# Designing a minibinder against alanine racemase

The target was alanine racemase from Hyphomicrobiales, possibly a single domain of it: MEQVVSLEVAVVQTRTLPARTKVGYSGVHVTEGVTRLATIAAGYADGLPRALSGRGAVYYRGIRLPIVGRVSMDSITIDVSALPEDALSLGNLVEVIGPHQSLEDIARDAGTISYEILTGLGHRYYRHYR

The starting design was an 80-residue minibinder: GPRARLFRAGNRRLTVDERNAEEVESAPLSAYRAMKARARRLYERDGDDAIIVPAADSPEDRDPRTGRPLYTLLRIRRRR

Predicted complex (target, then binder):
Amino acid sequence: MEQVVSLEVAVVQTRTLPARTKVGYSGVHVTEGVTRLATIAAGYADGLPRALSGRGAVYYRGIRLPIVGRVSMDSITIDVSALPEDALSLGNLVEVIGPHQSLEDIARDAGTISYEILTGLGHRYYRHYR
Amino acid sequence: GPRARLFRAGNRRLTVDERNAEEVESAPLSAYRAMKARARRLYERDGDDAIIVPAADSPEDRDPRTGRPLYTLLRIRRRR
Repeated sequence: MEQVVSLEVAVVQTRTLPARTKVGYSGVHVTEGVTRLATIAAGYADGLPRALSGRGAVYYRGIRLPIVGRVSMDSITIDVSALPEDALSLGNLVEVIGPHQSLEDIARDAGTISYEILTGLGHRYYRHYR
Repeated sequence: GPRARLFRAGNRRLTVDERNAEEVESAPLSAYRAMKARARRLYERDGDDAIIVPAADSPEDRDPRTGRPLYTLLRIRRRR
């Protein structure tokens, strides 16, 4: 599917956690087995609403990588266990809006409409102004 | 050639297909809130989405007083 706007975000941390490990603030998510996680450098300050917490996902090589825990101001944690162990490295870009996840899909996961997502994407540009 | 423009802001990579995007205005980042308000009115009136992105990285697309990039409000047109 051809998108007018697409968005990719960099992985800035990866980690492997043992089973029964609490993830995120307040321990809302608990791992069931050995779980591989990544942190991506975008959060609600970048227009990715908090409502995506526990509901949204990103994509890498067509594979769905769910958001776990709460969306933070500047970062999101995703479960990358569906990828081969060495498939994702620091600096790799994950798809937030693109061929596998439309603007409408992410708006639906956030409980909002496409305009609200798009106009929120510029939020961090505003914060860089001095 | 392709009609897509690539934008980078920190750890984000944003691509806009300009075949379905129309420039509405360009302004310094200090006008960001005003551009968002205008984007809301375009959506409410015409049903069109909009996005705010940096202007092209060239000298003529910078605020001549500060040297900082201008930002462009792009209207996303419905497919024909």

Every structure here was computed, and every statement about binding was inferred from those models, not measured.

## The binder's helix and first strands

The first variant put alanine in place of the binder's Ser30, in a loop, and arginine in place of Tyr32, in the helix. The result was a large predicted loss, with no reliable placement on the target. Ser30 had made no steady contact, but Tyr32 had hydrogen-bonded to the backbone of the target's Thr119 and His123 and rested against Gly122 and Tyr126. Trading that ring for a flexible, charged chain was the likelier cause. The starting design stayed.

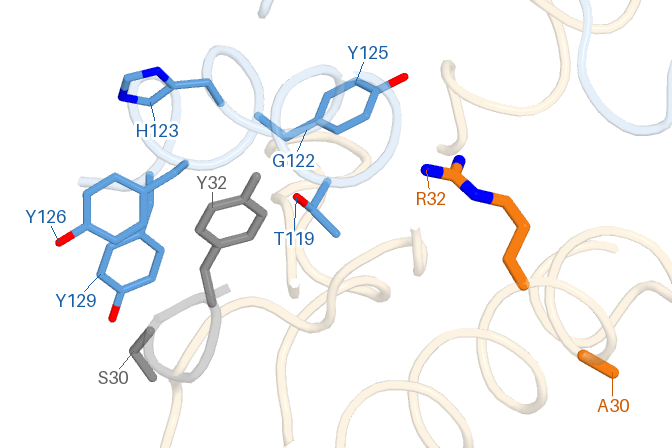
Arginine in place of Tyr32 and alanine in place of Ser30, laid onto the earlier pose near the target's Thr119, His123 and Tyr126, with old side chains gray, new ones orange and target residues blue. In every panel, a dashed line is a polar contact in that particular model; only those that persist from model to model count as bonds in the text.

Next came glutamate in place of Arg5 and phenylalanine in place of Leu6, on the first strand, and methionine in place of Arg12, on the second. This variant was predicted to bind far more tightly and became the best design so far.

Positions 5 and 6 had lacked steady contacts. Now Glu5 paired backbones with the target's His128, and Phe6 lay against its Tyr125, Tyr126 and Arg127. The binder's Phe7 also paired with the target's Tyr126. Arg12 had formed a salt bridge with the target's Asp46 but sat near the like-charged Arg124. Met12 gave up both, staying against Asp46 and reaching Leu7, Val9, Ala42 and Tyr125. Added strand pairing and nonpolar contact plausibly explained the gain, though no one mutation could be credited.

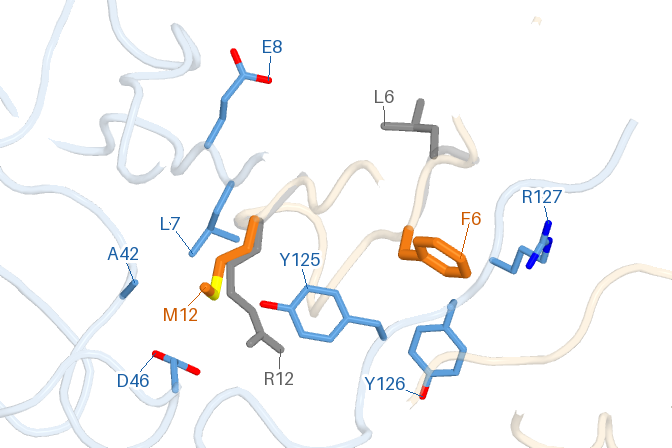
Methionine in place of Arg12 and phenylalanine in place of Leu6, with the target's Leu7, Ala42, Asp46 and Tyr125 to Arg127.

With aspartate in place of Phe7, on the first strand, and proline in place of the loop residue Ala56, the binder was predicted to bind more weakly, and neither was kept. Asp7 retained the backbone bond to the target's Tyr126 but lost the ring's contact with His128. Aspartate generally forms strands poorly, which may also have mattered. Pro56 settled against the target's Arg127, which alanine had only grazed.

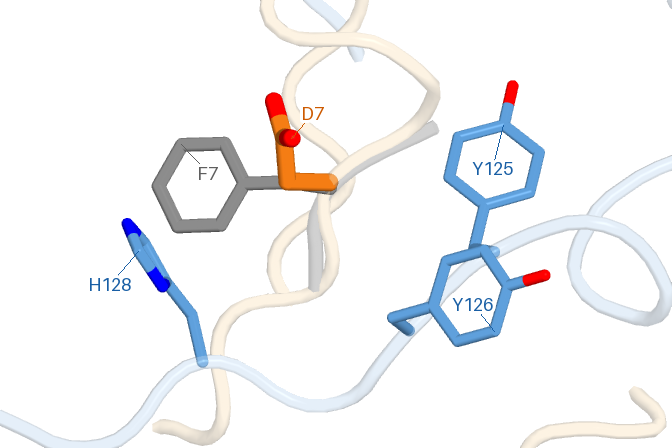
Aspartate in place of Phe7, beside the target's Tyr125, Tyr126 and His128.

Histidine in place of the helix's Tyr32, with arginine in place of Ile51 on the fourth strand, brought a large predicted loss and was dropped. His32 lost tyrosine's contacts with the target's Gly122 and His123. Ile51 had rested on the target's Val5, whereas Arg51 lay against Leu103 and Leu118, and the whole binder shifted. A charge probably suited these nonpolar surroundings poorly, although either mutation could have been responsible.

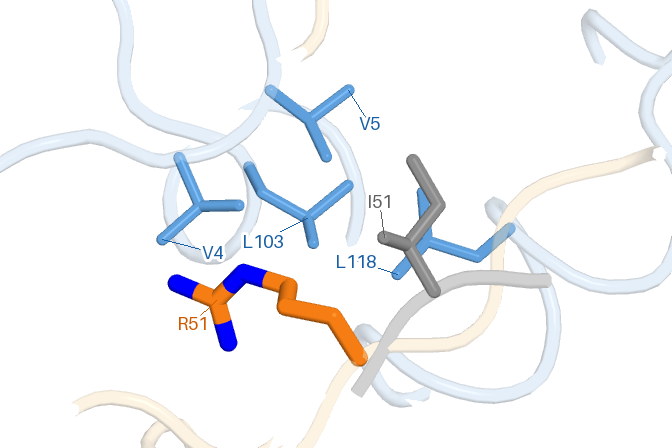
Arginine in place of Ile51 near the target's Val5, Leu103 and Leu118, with the old binder laid onto the new pose.

## Facing the target's C-terminal stretch

Two loop mutations, arginine in place of Pro2 and proline in place of Ala56, left predicted binding about the same, so the best design so far stood. Position 2 made no steady contact with either side chain, and Pro56 again leaned on the target's Arg127. Since this proline seemed tolerable, Asp7 became the main suspect in the earlier variant that carried both.

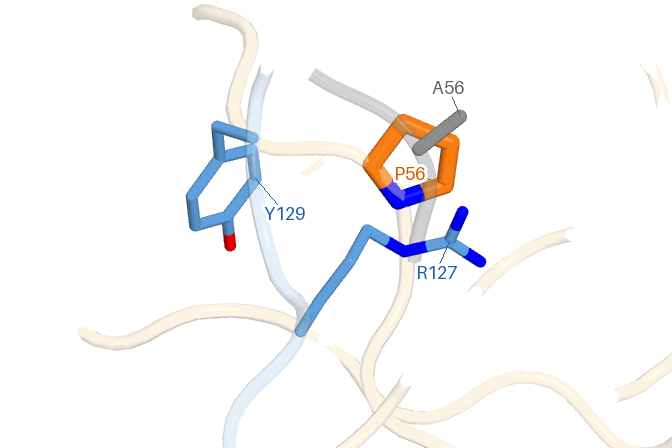
Proline in place of Ala56, with the target's Arg127 and Tyr129.

Another variant combined aspartate in place of Phe7 and proline in place of Ala56 with leucine in place of Ala55, in the same loop. It gave a predicted loss and was set aside. Ala55's backbone had hydrogen-bonded to the target's Tyr129; Leu55 lost that bond and merely brushed Arg127, while Pro56 touched both. Asp7 kept its contacts with the target's Tyr126 and His128 this time, so separation from His128 could not explain every loss involving aspartate.

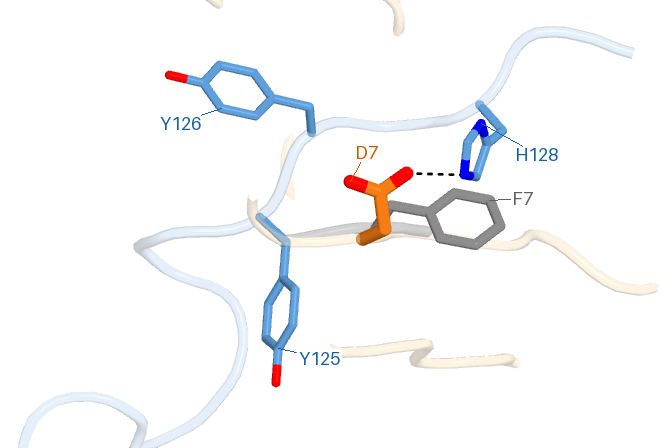
Aspartate in place of Phe7, shown with the target's Tyr125, Tyr126 and His128.

Arginine in place of Pro2, leucine in place of Ala55 and leucine in place of Arg8, on the first strand, were together predicted to weaken binding and were not retained. Arg8 had made a salt bridge with the target's Asp46 and stretched along Arg124 and Tyr125. The shorter, uncharged leucine lost the bridge and hardly reached the other two. Arg2 stayed unengaged, and Leu55 again lacked the bond to the target's Tyr129, leaving two plausible causes.

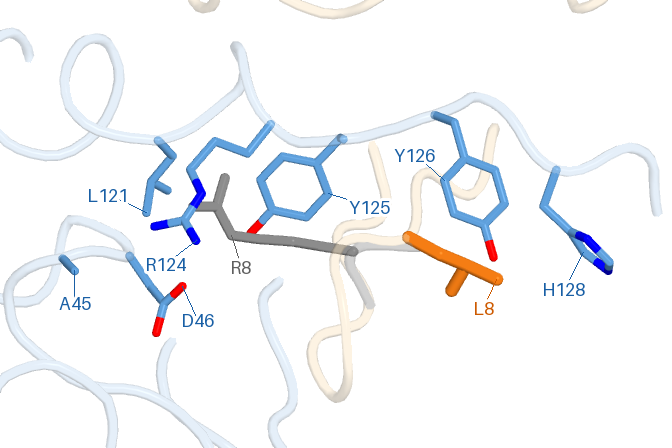
Leucine in place of Arg8, near the target's Asp46, Arg124 and Tyr125.

Aspartate in place of Phe7 and leucine in place of Arg8 were then joined by alanine in place of Pro54, on the fourth strand. The predicted loss was large, and the variant was discarded. Asp7 kept its contacts, but Leu8 touched only the target's Arg124. Pro54 had lain against the target's Tyr125 to Arg127, with a backbone bond to Arg127. Ala54 paired backbones with Tyr125 and Arg127 but rested only on Tyr126. The extra pairing apparently did not offset the lost salt bridge and side-chain contacts.

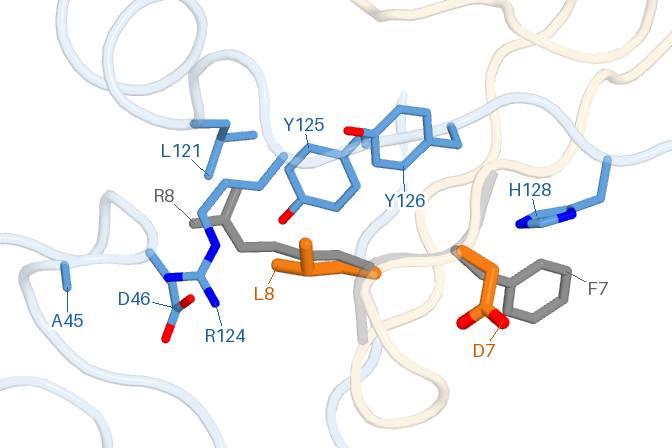
Leucine in place of Arg8 and aspartate in place of Phe7, with the target's Asp46, Arg124, Tyr126 and His128.

## The second strand and the target's helical patch

The next variant had glutamine in place of Arg13, on the second strand, with tyrosine in place of Leu29 and glutamate in place of Asp49, both in loops. It was predicted to bind more weakly and was not adopted. Gln13 kept its backbone pairing with the target's Glu8 but could not form arginine's salt bridge. Glu49 still hydrogen-bonded to the target's Ser114 and remained near the like-charged Glu104, but lost the bond to Tyr115's backbone. Tyr29 touched the target's His123 as leucine had. The missing polar contacts offered the simplest explanation.

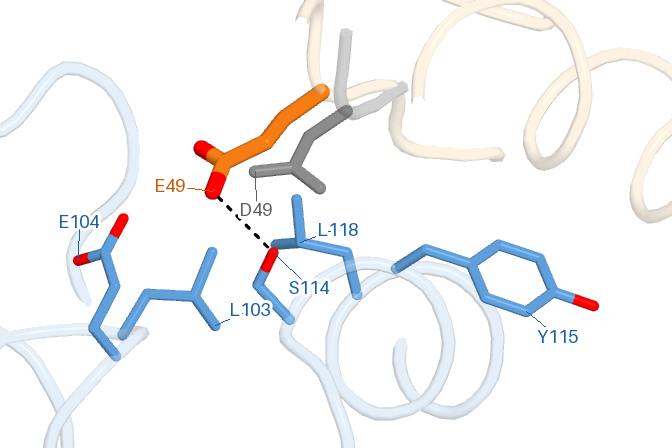
Glutamate in place of Asp49, among the target's Glu104, Ser114, Tyr115 and Leu118.

Methionine in place of Leu14, on the second strand, and glutamine in place of Ala39, in the helix, produced a predicted gain. Both were carried forward in the new best design so far. Leu14 had touched the target's Leu7 and Tyr125; the unbranched methionine kept Tyr125 and traded Leu7 for Val5 and Leu121. Gln39 lay against the target's Tyr115 and Thr119, which alanine had scarcely reached, and the binder's Lys36 gained a hydrogen bond to Thr119's backbone. Longer side chains seemed to fill both sites better, though their contributions were not separated.

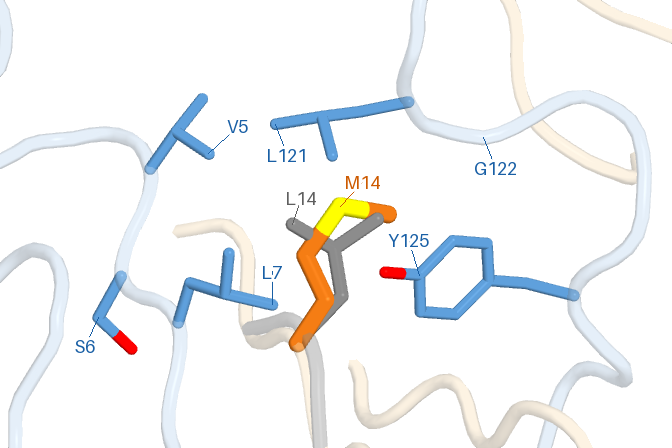
Methionine in place of Leu14, with the target's Val5, Leu7, Leu121 and Tyr125.

Isoleucine in place of Val16 on the second strand, glutamine in place of Tyr32 in the helix and phenylalanine in place of Ile76 on the fifth strand gave a large predicted loss. None was kept. Ile16 only skimmed the target's Val4 and Val5, as valine had, and Phe76 preserved the contact with Val4. Gln32, however, nearly lost touch with the target's His123. Every replacement of Tyr32 had now accompanied a large predicted loss, suggesting that its broad ring mattered, although it was never changed alone.

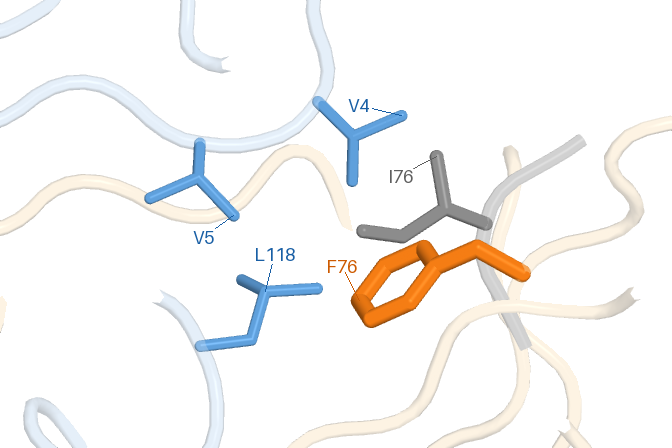
Phenylalanine in place of Ile76, near the target's Val4, Val5 and Leu118.

A variant with glutamate in place of Arg3, near the N-terminus, lysine in place of Arg13 and leucine in place of Ala55 was predicted to bind far more weakly and was abandoned. Arg3 had hydrogen-bonded to the backbone of the target's Gln3 and Val4 and, through its own backbone, to Arg130. Glu3 held none of these. Lys13 kept its strand pairing but lost the salt bridge to the target's Glu8, suggesting that positive charge alone was insufficient. Leu55 again lost the bond to the target's Tyr129.

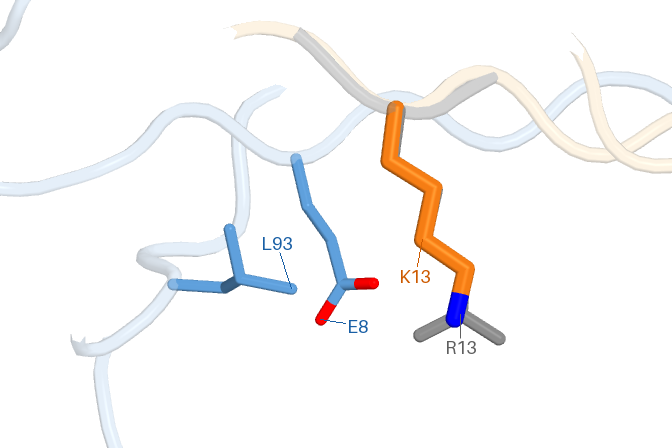
Lysine in place of Arg13, with the target's Glu8 and Leu93.

Arginine in place of the helix's Lys36 came with valine in place of Ala55 and isoleucine in place of Ser58, both in the loop after the fourth strand. A large predicted loss followed, leaving the best design so far unchanged. Arg36 preserved the bond to the target's Thr119, but the binder shifted. Val55 lost the bond to the target's Tyr129 and only grazed Arg124 and Tyr125. Ile58 traded a faint contact with Tyr129 for faint ones with Arg124 and Tyr126. The bulkier loop may have fitted poorly.

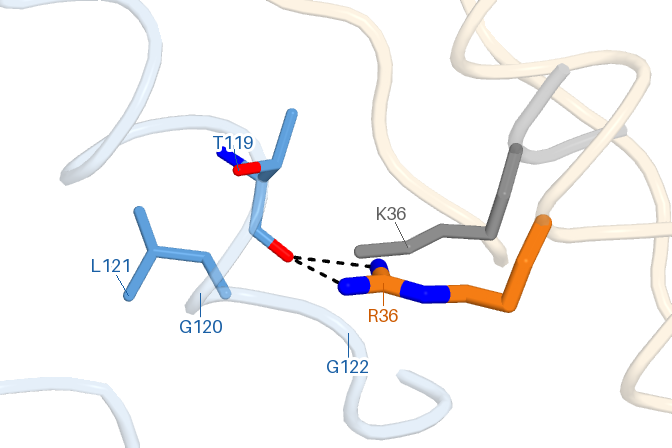
Arginine in place of Lys36 near the target's Thr119 to Gly122, with the old binder laid onto the new pose.

With asparagine in place of both Phe7 and Lys36, predicted binding was far weaker, and the pair was dropped. Asn7 retained the backbone bond to the target's Tyr126 but lost contact with His128. Asn36 made no steady contact, probably being too short to reach the backbone of the target's Thr119 as lysine and arginine had.

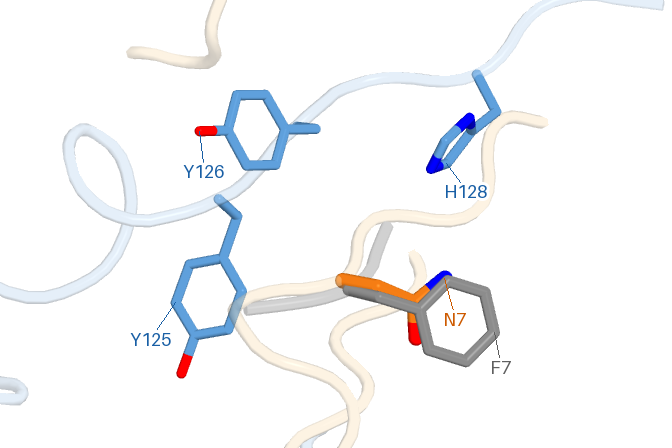
Asparagine in place of Phe7, beside the target's Tyr125, Tyr126 and His128.

Leucine in place of Met14, a reversion, was combined with aspartate in place of Phe7 and proline in place of Ala56. This brought a large predicted loss and was not kept. The binder shifted, and Leu14 returned to the target's Leu7 and Tyr125, giving up Val5 and Leu121. Asp7 lacked the contact with the target's His128, while Pro56 rested on Arg127. Asp7 and Pro56 had cost less before, hinting that methionine helped, though the parent design also differed.

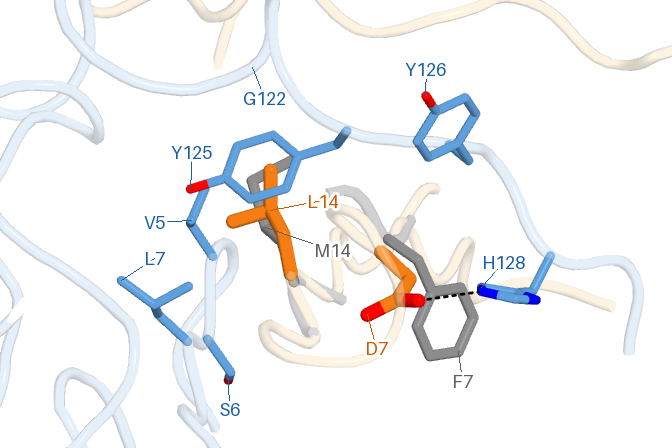
Leucine in place of Met14 and aspartate in place of Phe7, with the target's Val5, Leu7, Tyr125 and His128.

## Flanking strands, loops and the nonpolar patch

Proline in place of Ile51 and leucine in place of Ile52, on the fourth strand, came with threonine in place of Arg79, near the C-terminus. The predicted loss was large, no dependable pose emerged, and the variant was discarded. Only Ile51 had made a firm contact, with the target's Val5. Ile52 had brushed the target's Leu121 to His123, and Arg79 its Met1 and Glu2. Proline lacks a backbone hydrogen-bond donor and may have disrupted the strand.

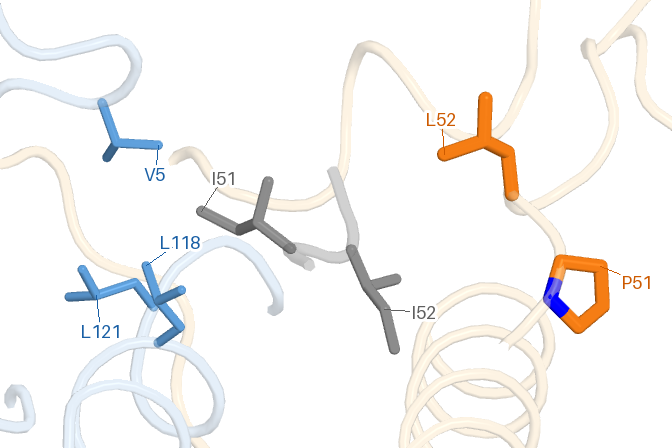
Leucine in place of Ile52 and proline in place of Ile51, laid onto the earlier pose near the target's Val5, Leu118 and Leu121.

Leucine in place of Ala21 on the third strand, proline in place of Arg40 in the helix and aspartate in place of Ala56 were predicted to weaken binding greatly, and were set aside. Arg40 had rested against the target's Tyr115, which Pro40 hardly reached. The binder's Tyr32 and Lys36 also lost their respective contact with His123 and bond to Thr119 on the target, consistent with proline distorting the helix. Position 21 touched the target only lightly before and after, and Asp56 made no steady contact.

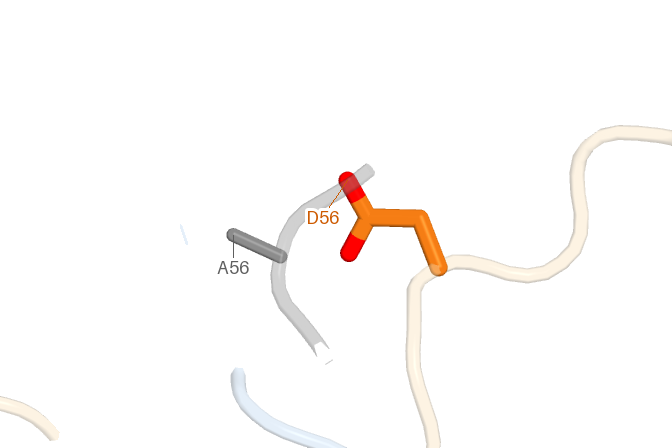
Aspartate in place of Ala56, with the old binder laid onto the new pose and no target residue close enough to draw.

Isoleucine in place of Met12, alongside leucine in place of Ala55, gave a large predicted loss and was not retained. The branched Ile12 kept the target's Leu7, Ala42 and Asp46 but exchanged Val9 for Tyr125. Leu55 lost the bond to the target's Tyr129, and the neighboring Pro54 let go of Arg127. The loop may have been partly responsible, since the modest change at position 12 did not clearly explain so large an effect.

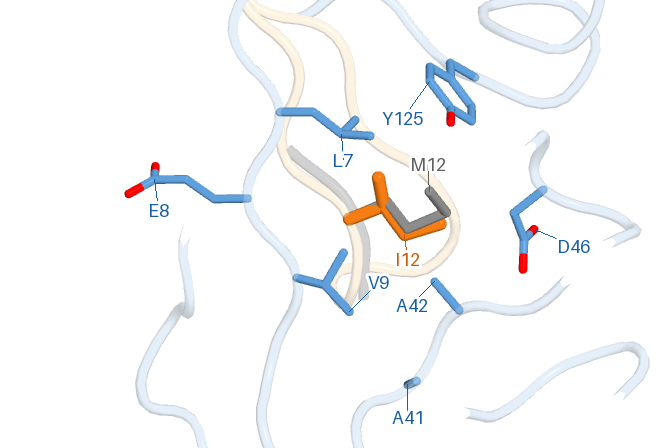
Isoleucine in place of Met12, among the target's Leu7, Val9, Ala42, Asp46 and Tyr125.

Tryptophan in place of Pro2, methionine in place of Asp17 and asparagine in place of Leu29 changed three loop positions. The variant was predicted to bind far more weakly, could not be placed reliably, and was dropped. Asp17 had paired backbones with the target's Val4, while Pro2 and Leu29 had only grazed its Arg130 and His123, respectively. Methionine could in principle make the same backbone bond, so the contacts left this result unexplained.

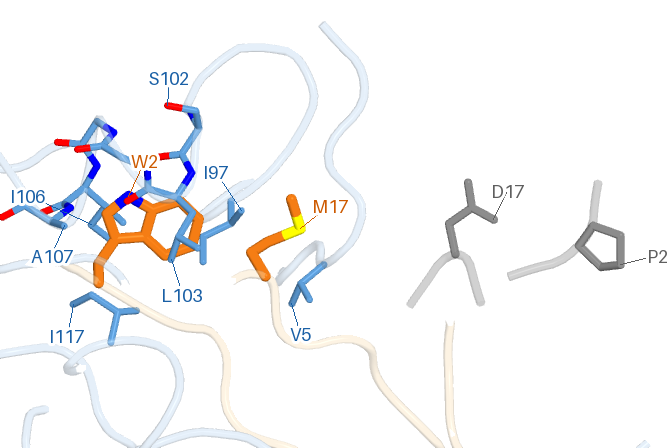
Tryptophan in place of Pro2 and methionine in place of Asp17, laid onto the earlier pose, with target residues including Val5, Leu103 and Glu104.

## What the target wants from a binder

The best design overall carried Glu5, Phe6, Met12, Met14 and Gln39. It had a confidently modelled interface and was predicted to bind far more tightly than the starting design: GPRAEFFRAGNMRMTVDERNAEEVESAPLSAYRAMKARQRRLYERDGDDAIIVPAADSPEDRDPRTGRPLYTLLRIRRRR

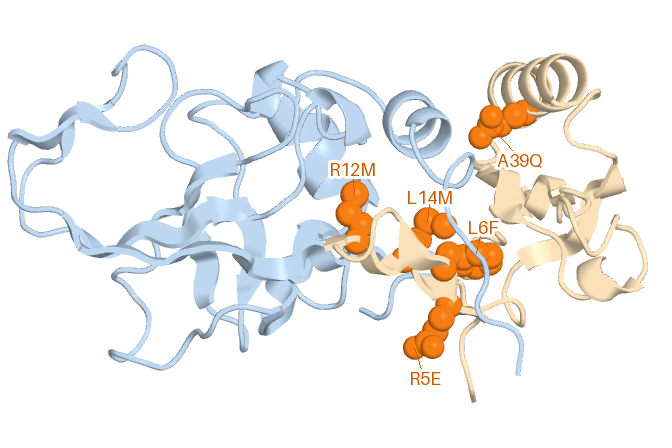
The whole final complex, with the target pale blue, the binder pale orange and side chains that differ from the start as orange spheres.

The predictions favored backbone pairing along two stretches of the target. Binder residues 11, 13, 15 and 17 paired with its Ala10, Glu8, Ser6 and Val4, and residues 5 and 7 with its His128 and Tyr126.

Around that framework, the models favored aromatic rings at binder positions 6, 7 and 32, facing the target's His123 to His128 region. Flexible, nonpolar methionines suited positions 12 and 14, near the target's Leu7, Val9 and Leu121, as did isoleucine at 51, against its Val5. Arginines at 8 and 13 matched the target's Asp46 and Glu8. On the binder's helix, long side chains at 36, 39 and 40 reached the target's Tyr115 and Thr119.

The predictions argued against small polar residues at binder position 7, replacing Tyr32, giving up either arginine's salt bridge, anything bulkier than alanine at 55, and proline at 40 or 51. Because mutations always came in groups, these preferences remained inferences from recurring patterns and modelled contacts.